# Reading an antibody interface on a UPF0033 domain

The surface covered by this antibody Fv consists of a β-strand near the target's N-terminus, one face of a neighbouring helix, and the loops around them. It offers backbone hydrogen bonds, hydrophobic side chains and charges of both signs. The target is a UPF0033 domain-containing protein from Nitrosomonadales.

Target sequence: MEIMYQAQLNLGDVDSPVPMIRTKETLDLLSVSDVLRVTVARESAVQNIKTLVSNNPFELLSLSKEDNQYVLLIKKL

Starting design: VH: EVQLVESGGGLVQPGGSLRLSCAASGYTISDYISNWVRQAPGKGLEWVGMIVDSYGLLRYNQKFKDRFTISVDKSKNTLYLQMNSLRAEDTAVYYCARSPFITLPGVFAYWGQGTLVTVSS VL: DIQMTQSPSSLSASVGDRVTITCRASKTVNNKLAWYQQKPGKAPKLLIYSASSLQSGVPSRFSGSGSGTDFTLTISSLQPEDFATYYCQQEDSSPYTFGQGTKVEIK

Here is the predicted structure of the unmutated complex.
Amino acid sequence: MEIMYQAQLNLGDVDSPVPMIRTKETLDLLSVSDVLRVTVARESAVQNIKTLVSNNPFELLSLSKEDNQYVLLIKKL
Amino acid sequence: EVQLVESGGGLVQPGGSLRLSCAASGYTISDYISNWVRQAPGKGLEWVGMIVDSYGLLRYNQKFKDRFTISVDKSKNTLYLQMNSLRAEDTAVYYCARSPFITLPGVFAYWGQGTLVTVSS
Amino acid sequence: DIQMTQSPSSLSASVGDRVTITCRASKTVNNKLAWYQQKPGKAPKLLIYSASSLQSGVPSRFSGSGSGTDFTLTISSLQPEDFATYYCQQEDSSPYTFGQGTKVEIK
């Protein structure tokens, strides 16, 4: 079963803290229950985004690795 | 002066593919919210999706996400809509449109003239 | 998806008339509602955003009101250039959806 997402944020190998900032800004613009698909290149960005999720009304639905990128699915609560 | 000019519309058979272009002038397209909106003949308007290229943000109307792809070529200051597996119900005028601000993603302040896509046998 | 329903579907009016068009959303969209004008063969033109904010360059005879699910576009004194089709559109959530349109015709 594939998790449906309403927005994608493809960040690549962008320097900290930009991945976390853009993830927060995008989730703030989405509607409650929307799912954001975020791709980042660095594990450090993943850890920063996980901290962001735990400190906000967001939920991490999945974390995976595809084509040398980390993929996060994050729900706005 | 902000200008948007669509091109690439035409007649295509069902199951075919077509790529639409939207050439932007007066601003750097990759830094703004770019949208595709379509209008079937004699019908209302339907949002297709959006991109903020430099930000990395893409959103699609779920109706189209499996068949349509939005992209930007910064070097040409041009927005694209790649349409695959076309059907008769995809017949429409396709507009590119720009939102005024990143905080107003669903507001369409600037529009091109549109390009007609006809999907027919 | 949020459905947007406009009323009436069409109307006939004279130059100088006050014209009112209504729009109802199937769910609350708070104040996130835009209005567009479209003339035959032309792209839509943004008139109002955020329910009541007038877009730059749009004449002050156009105004918008409402919040939640019920919204109104008013043209205080209809001019010859205002004969067109008008669309509401919710700006709140993807997919951004439009009303079916209201055609304003000369009487």

Every structure and effect here is computed by modelling the complex, and none is measured. Numbering runs sequentially along each chain, without an antibody numbering scheme. Each step is compared with the reference, the best design up to that point.

## Step 1: heavy-chain R59Y

Heavy-chain Arg59, in CDR-H2, rests against the target's Ala7 and forms a salt bridge with its Asp34. Is R59Y predicted to be a gain-of-affinity replacement?

Prediction: No, it reduces affinity sharply.

The variant has no reliable placement on the target. Tyrosine cannot form the salt bridge, and in these surroundings it apparently gains too little in return. The starting design remains the reference.

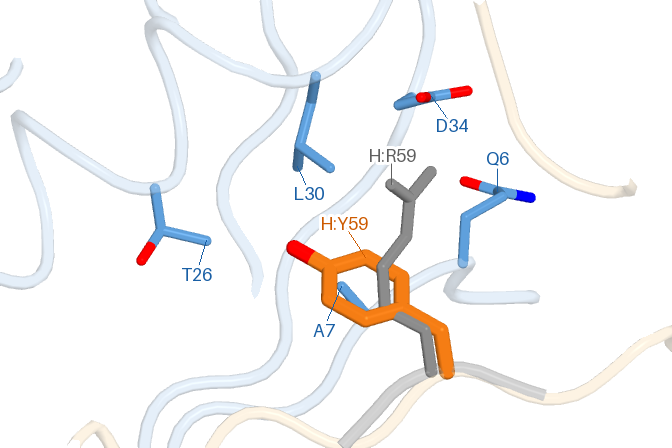
Heavy-chain R59Y overlaid on the earlier pose, with the old side chain gray, the new one orange, and target residues including Ala7 and Asp34 blue. The close-ups each come from a single predicted structure, whose polar contacts are dashed; the text counts only contacts that most of the models share.

## Step 2: heavy-chain S54W+Y55E+G56A+L58T

In CDR-H2, heavy-chain Ser54 and Tyr55 each make a backbone hydrogen bond with the target's Arg22. Tyr55 also leans on target Leu9 and Arg22 and hydrogen-bonds to Glu25. Heavy-chain Gly56 and Leu58 pair backbone to backbone with target Asn10 and Gln8, respectively. Is this variant modelled as a stronger binder than the reference, or a weaker one?

Prediction: A much weaker one.

No dependable complex emerges, and the set is dropped. Removing a ring and placing an acid near target Glu25 could both hurt, but the four effects cannot be separated.

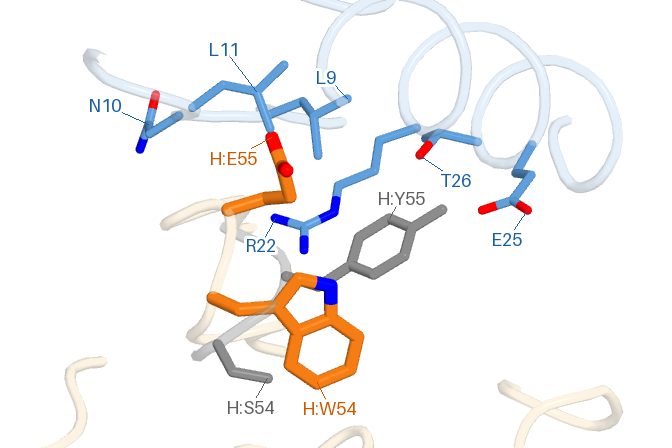
Heavy-chain Y55E and S54W overlaid on the earlier pose, near target Leu9, Arg22 and Glu25.

## Step 3: heavy-chain Y55K

Here heavy-chain Tyr55 alone changes, at its place among the target's Leu9, Arg22 and Glu25. Is computed binding worse or better with Y55K?

Prediction: Far worse.

The model cannot settle on a pose, so Tyr55 stays. Lysine might pair with target Glu25, but it brings positive charge near Arg22 and lacks the flat face that probably suits this site.

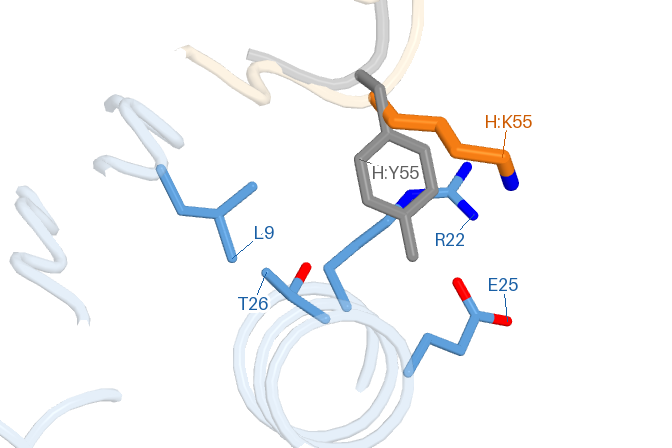
Heavy-chain Y55K with target Leu9, Arg22, Glu25 and Thr26.

## Step 4: heavy-chain Y55A

Alanine removes both the ring of heavy-chain Tyr55, which lies against target Leu9 and Arg22, and its hydroxyl. Is the Y55A variant expected to be a weaker or stronger partner?

Prediction: Much weaker, it appears.

Again the placement is uncertain and the reference stands. Since alanine adds no charge, the loss suggests that the large side chain itself matters.

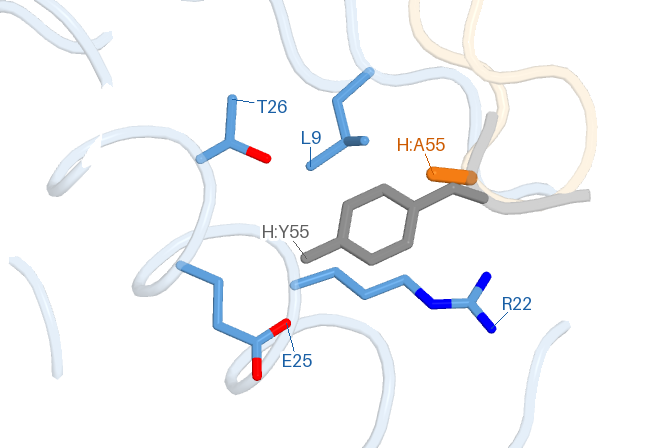
Heavy-chain Y55A overlaid on the earlier pose, beside target Leu9, Arg22 and Glu25.

## Step 5: heavy-chain L58S + light-chain S93K

Heavy-chain Leu58 lies against the target's Gln8 and pairs with its backbone. Light-chain Ser93, in CDR-L3, just grazes target Ser31. With these replacements, is modelled binding tightened or loosened?

Prediction: Greatly loosened, by the look of it.

There is no trustworthy pose, and neither change is kept. Serine offers less surface to target Gln8, though the new lysine could also be responsible.

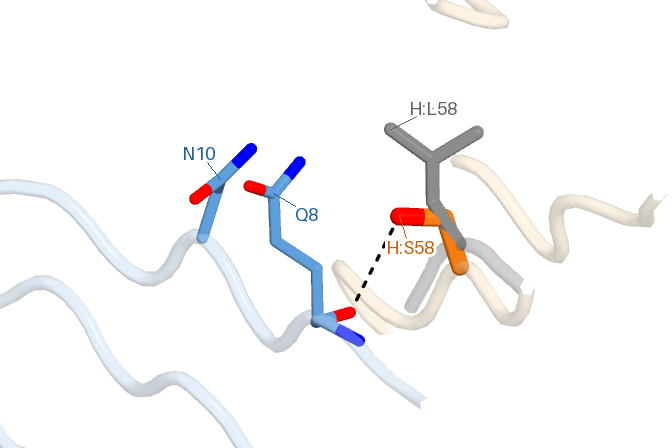
Heavy-chain L58S next to target Gln8 and Asn10.

## Step 6: heavy-chain L57F

Heavy-chain Leu57 makes a hydrophobic contact with the target's Leu9. What does L57F do to predicted affinity?

Prediction: Reduces it greatly.

The variant finds no convincing position and is set aside. Phenylalanine is hydrophobic too, so its larger, stiffer shape may fit poorly in the loop as it currently sits.

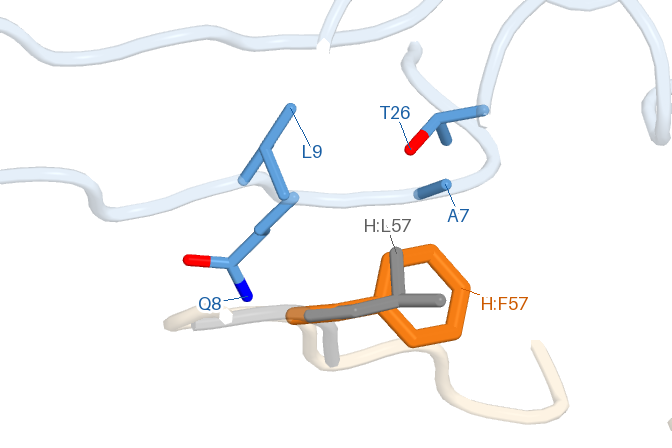
Heavy-chain L57F overlaid on the earlier pose, near target Ala7, Leu9 and Thr26.

## Step 7: heavy-chain S54D+G56M+T103I + light-chain D92Q

Heavy-chain Ser54 and Gly56 make backbone hydrogen bonds with target Arg22 and Asn10, respectively, and light-chain Asp92 makes one with target Ser31. Heavy-chain Thr103, in CDR-H3, brushes target Leu29. Is this a gain-of-affinity combination in the model?

Prediction: No, affinity falls steeply.

No credible complex forms, and the reference is unchanged. Glycine permits backbone angles that methionine resists, which may matter here, but no replacement is isolated.

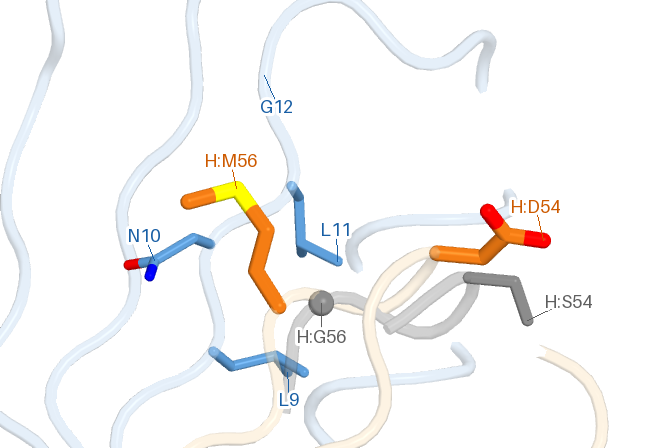
Heavy-chain G56M and S54D overlaid on the earlier pose, by target Leu9, Asn10 and Leu11.

## Step 8: heavy-chain Y55W

Tryptophan enlarges the ring system at heavy-chain Tyr55 and removes the hydroxyl, at a position that contacts target Leu9, Arg22 and Glu25. Which better describes the modelled variant: a stronger binder than the reference, or a weaker one?

Prediction: A much stronger binder.

Heavy-chain Trp55 lies along the target helix, against Arg22, Glu25 and Leu29, and heavy-chain Leu57 now reaches target Thr26. The hydrogen bonds from heavy-chain positions 54 and 55 disappear. Broad aromatic contact seems to be worth more than those bonds, which also fits the losses with lysine and alanine. This variant becomes the reference.

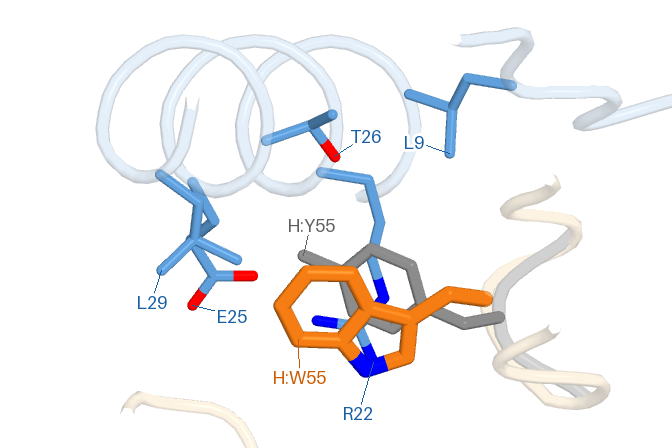
Heavy-chain Y55W with target Arg22, Glu25 and Leu29.

## Step 9: heavy-chain T103K + light-chain S94A

Heavy-chain Thr103 only skims the target's Leu29, and light-chain Ser94 has no lasting target contact. Is predicted binding worse or better with this pair?

Prediction: Better.

The new residues touch the target no more than the old ones did. Elsewhere, heavy-chain Arg59 gains a hydrogen bond to the backbone of target Gln6, while heavy-chain Leu57 leaves target Leu9. The effect may be an indirect shift in pose, attributable to neither replacement alone. Both are carried forward.

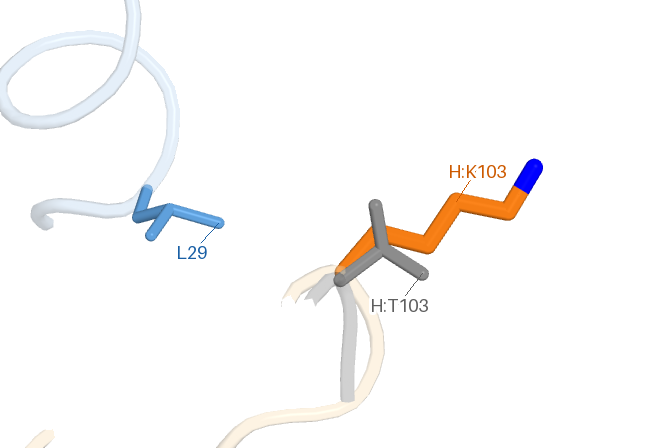
Heavy-chain T103K beside target Leu29.

## Step 10: heavy-chain L57F+R59Y+L104S + light-chain N30V

Heavy-chain Leu57 now rests on target Thr26. Heavy-chain Arg59 contacts target Ala7 and Leu30, bonds to the Gln6 backbone and keeps its salt bridge with Asp34. Heavy-chain Leu104 and light-chain Asn30 make no steady contact. Is this variant computed to be a weaker or stronger partner?

Prediction: Stronger, it appears.

Heavy-chain Phe57 covers target Thr26 and Leu30. Heavy-chain Tyr59 nestles against target Gln6, Ala7, Leu30 and Asp34, and hydrogen-bonds to Asp34. All four replacements join the reference and share the credit.

L57F and R59Y each did badly alone in the starting design. Perhaps the shifted contacts around heavy-chain Trp55 make room for them, or the replacements support each other. An outcome depends on the background in which it is tested.

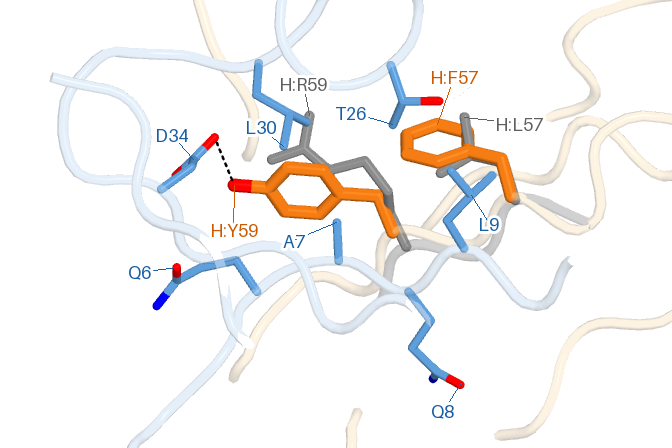
Heavy-chain R59Y and L57F among target Gln6, Ala7, Thr26, Leu30 and Asp34.

## Step 11: heavy-chain L58V

Heavy-chain Leu58 still touches target Gln8 and pairs with its backbone. With the shorter, β-branched valine, is modelled binding tightened or loosened?

Prediction: Loosened, by the look of it.

Heavy-chain Val58 keeps both interactions, and heavy-chain Tyr60 and Gln62 even gain contacts with target Gln6. The contacts do not explain the decline, although valine may cover less of Gln8. Leu58 stays.

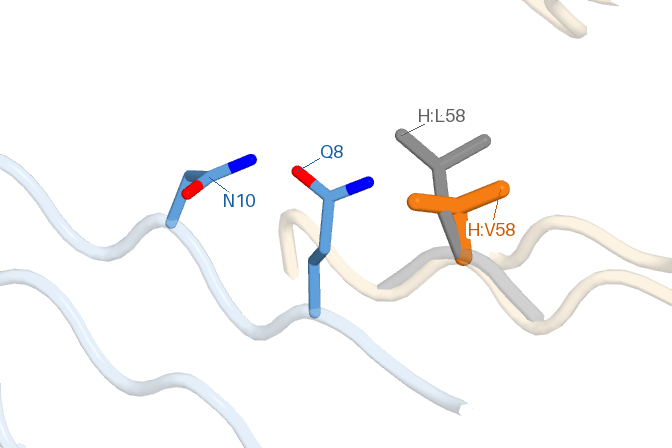
Heavy-chain L58V next to target Gln8 and Asn10.

## Step 12: heavy-chain V52L

Heavy-chain Val52 sits in CDR-H2 without persistent contact with the target. What does V52L do to expected affinity?

Prediction: Raises it.

Heavy-chain Leu52 makes no steady target contact either. It may support the loop's shape from behind, but the interface offers no direct explanation. The replacement enters the reference.

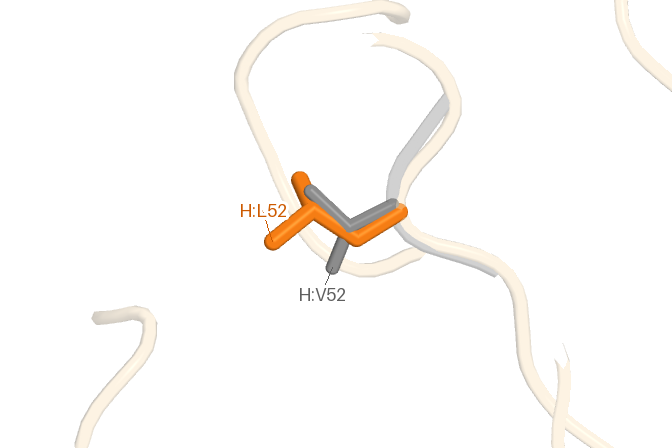
Heavy-chain V52L, with no target residue close enough to be drawn.

## Step 13: heavy-chain L58F

Phenylalanine puts a ring where heavy-chain Leu58 meets the target's Gln8. Is L58F predicted to be a gain-of-affinity replacement?

Prediction: No, affinity is about the same.

Heavy-chain Phe58 preserves the backbone pairing and the contact with target Gln8, with no new partner. Leucine apparently supplies enough surface already, and it is retained.

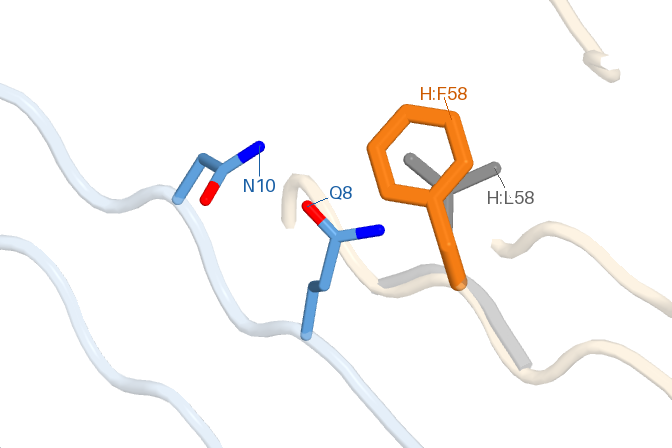
Heavy-chain L58F with target Gln8 and Asn10.

## Step 14: heavy-chain Y59N

Heavy-chain Tyr59 touches target Gln6, Ala7, Leu30 and Asp34, with a hydrogen bond to the last. Is the Y59N variant modelled as a stronger binder than the reference, or a weaker one?

Prediction: A weaker one.

Heavy-chain Asn59 contacts only target Ala7. It is probably too short to span this patch and reach Asp34, as both arginine and tyrosine can. Tyr59 stays.

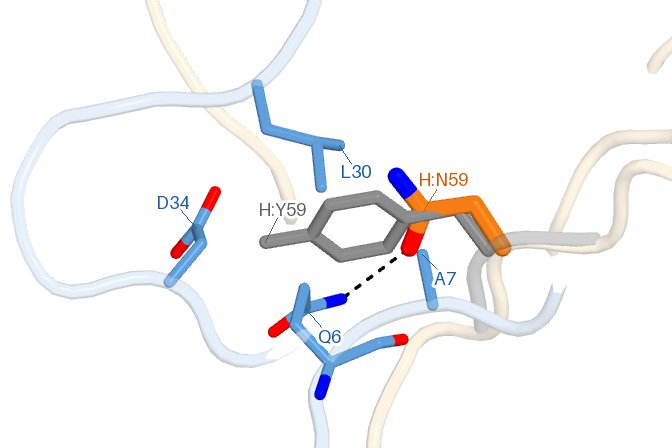
Heavy-chain Y59N amid target Gln6, Ala7, Leu30 and Asp34.

## Step 15: heavy-chain L58P

This replacement puts proline at heavy-chain Leu58, the backbone partner of target Gln8. Is computed binding worse or better with L58P?

Prediction: Far worse.

The model gives no reliable pose, and the reference stands. Proline has no backbone NH and restricts the chain's angles, so it probably disrupts the strand pairing that leucine, valine and phenylalanine all preserve.

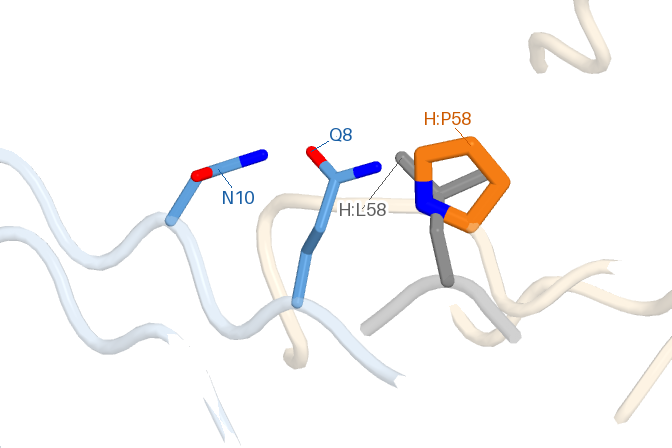
Heavy-chain L58P overlaid on the earlier pose, beside target Gln8 and Asn10.

## The resulting design

The best design is the one from step 12, with heavy-chain V52L+Y55W+L57F+R59Y+T103K+L104S and light-chain N30V+S94A. It is predicted to bind far better than the start, with a confidently modelled interface.

Its sequence: VH: EVQLVESGGGLVQPGGSLRLSCAASGYTISDYISNWVRQAPGKGLEWVGMILDSWGFLYYNQKFKDRFTISVDKSKNTLYLQMNSLRAEDTAVYYCARSPFIKSPGVFAYWGQGTLVTVSS VL: DIQMTQSPSSLSASVGDRVTITCRASKTVVNKLAWYQQKPGKAPKLLIYSASSLQSGVPSRFSGSGSGTDFTLTISSLQPEDFATYYCQQEDSAPYTFGQGTKVEIK

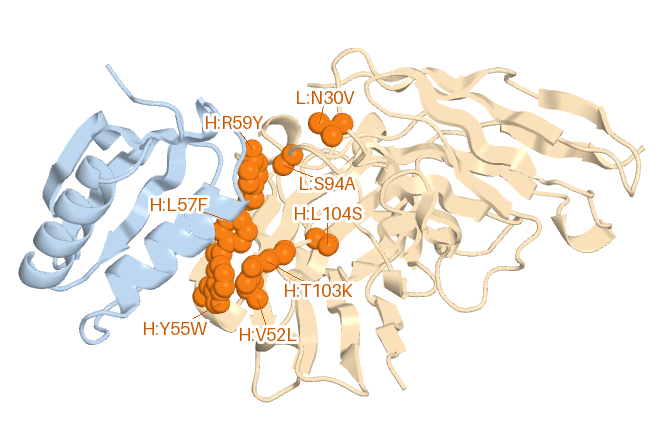
The whole final complex, with the target pale blue, the binder pale orange, and side chains that differ from the start as orange spheres.

## What this target wants

The predictions favor a CDR-H2 that pairs with the target's strand while laying aromatic side chains across the helix and its surroundings. Heavy-chain Gly56 and Leu58 supply the backbone bonds to target Asn10 and Gln8. Position 58 does best with leucine or phenylalanine; valine is less suitable, and proline is one to avoid.

Heavy-chain position 55 favors tryptophan against target Arg22, Glu25 and Leu29, and strongly disfavors alanine and lysine. With Trp55 and the accompanying replacements present, the predictions favor heavy-chain Phe57 over target Thr26 and Leu30, and heavy-chain Tyr59 reaching Asp34. Avoid shortening position 59 to asparagine, or adding either ring alone to the starting loop.

At the rim, heavy-chain Ile102 meets target Leu29, and framework Lys65 of the heavy chain contacts target Tyr5 and bonds to its backbone, though neither position is varied here. Just outside the contact surface, the predictions favor leucine over valine at heavy-chain position 52.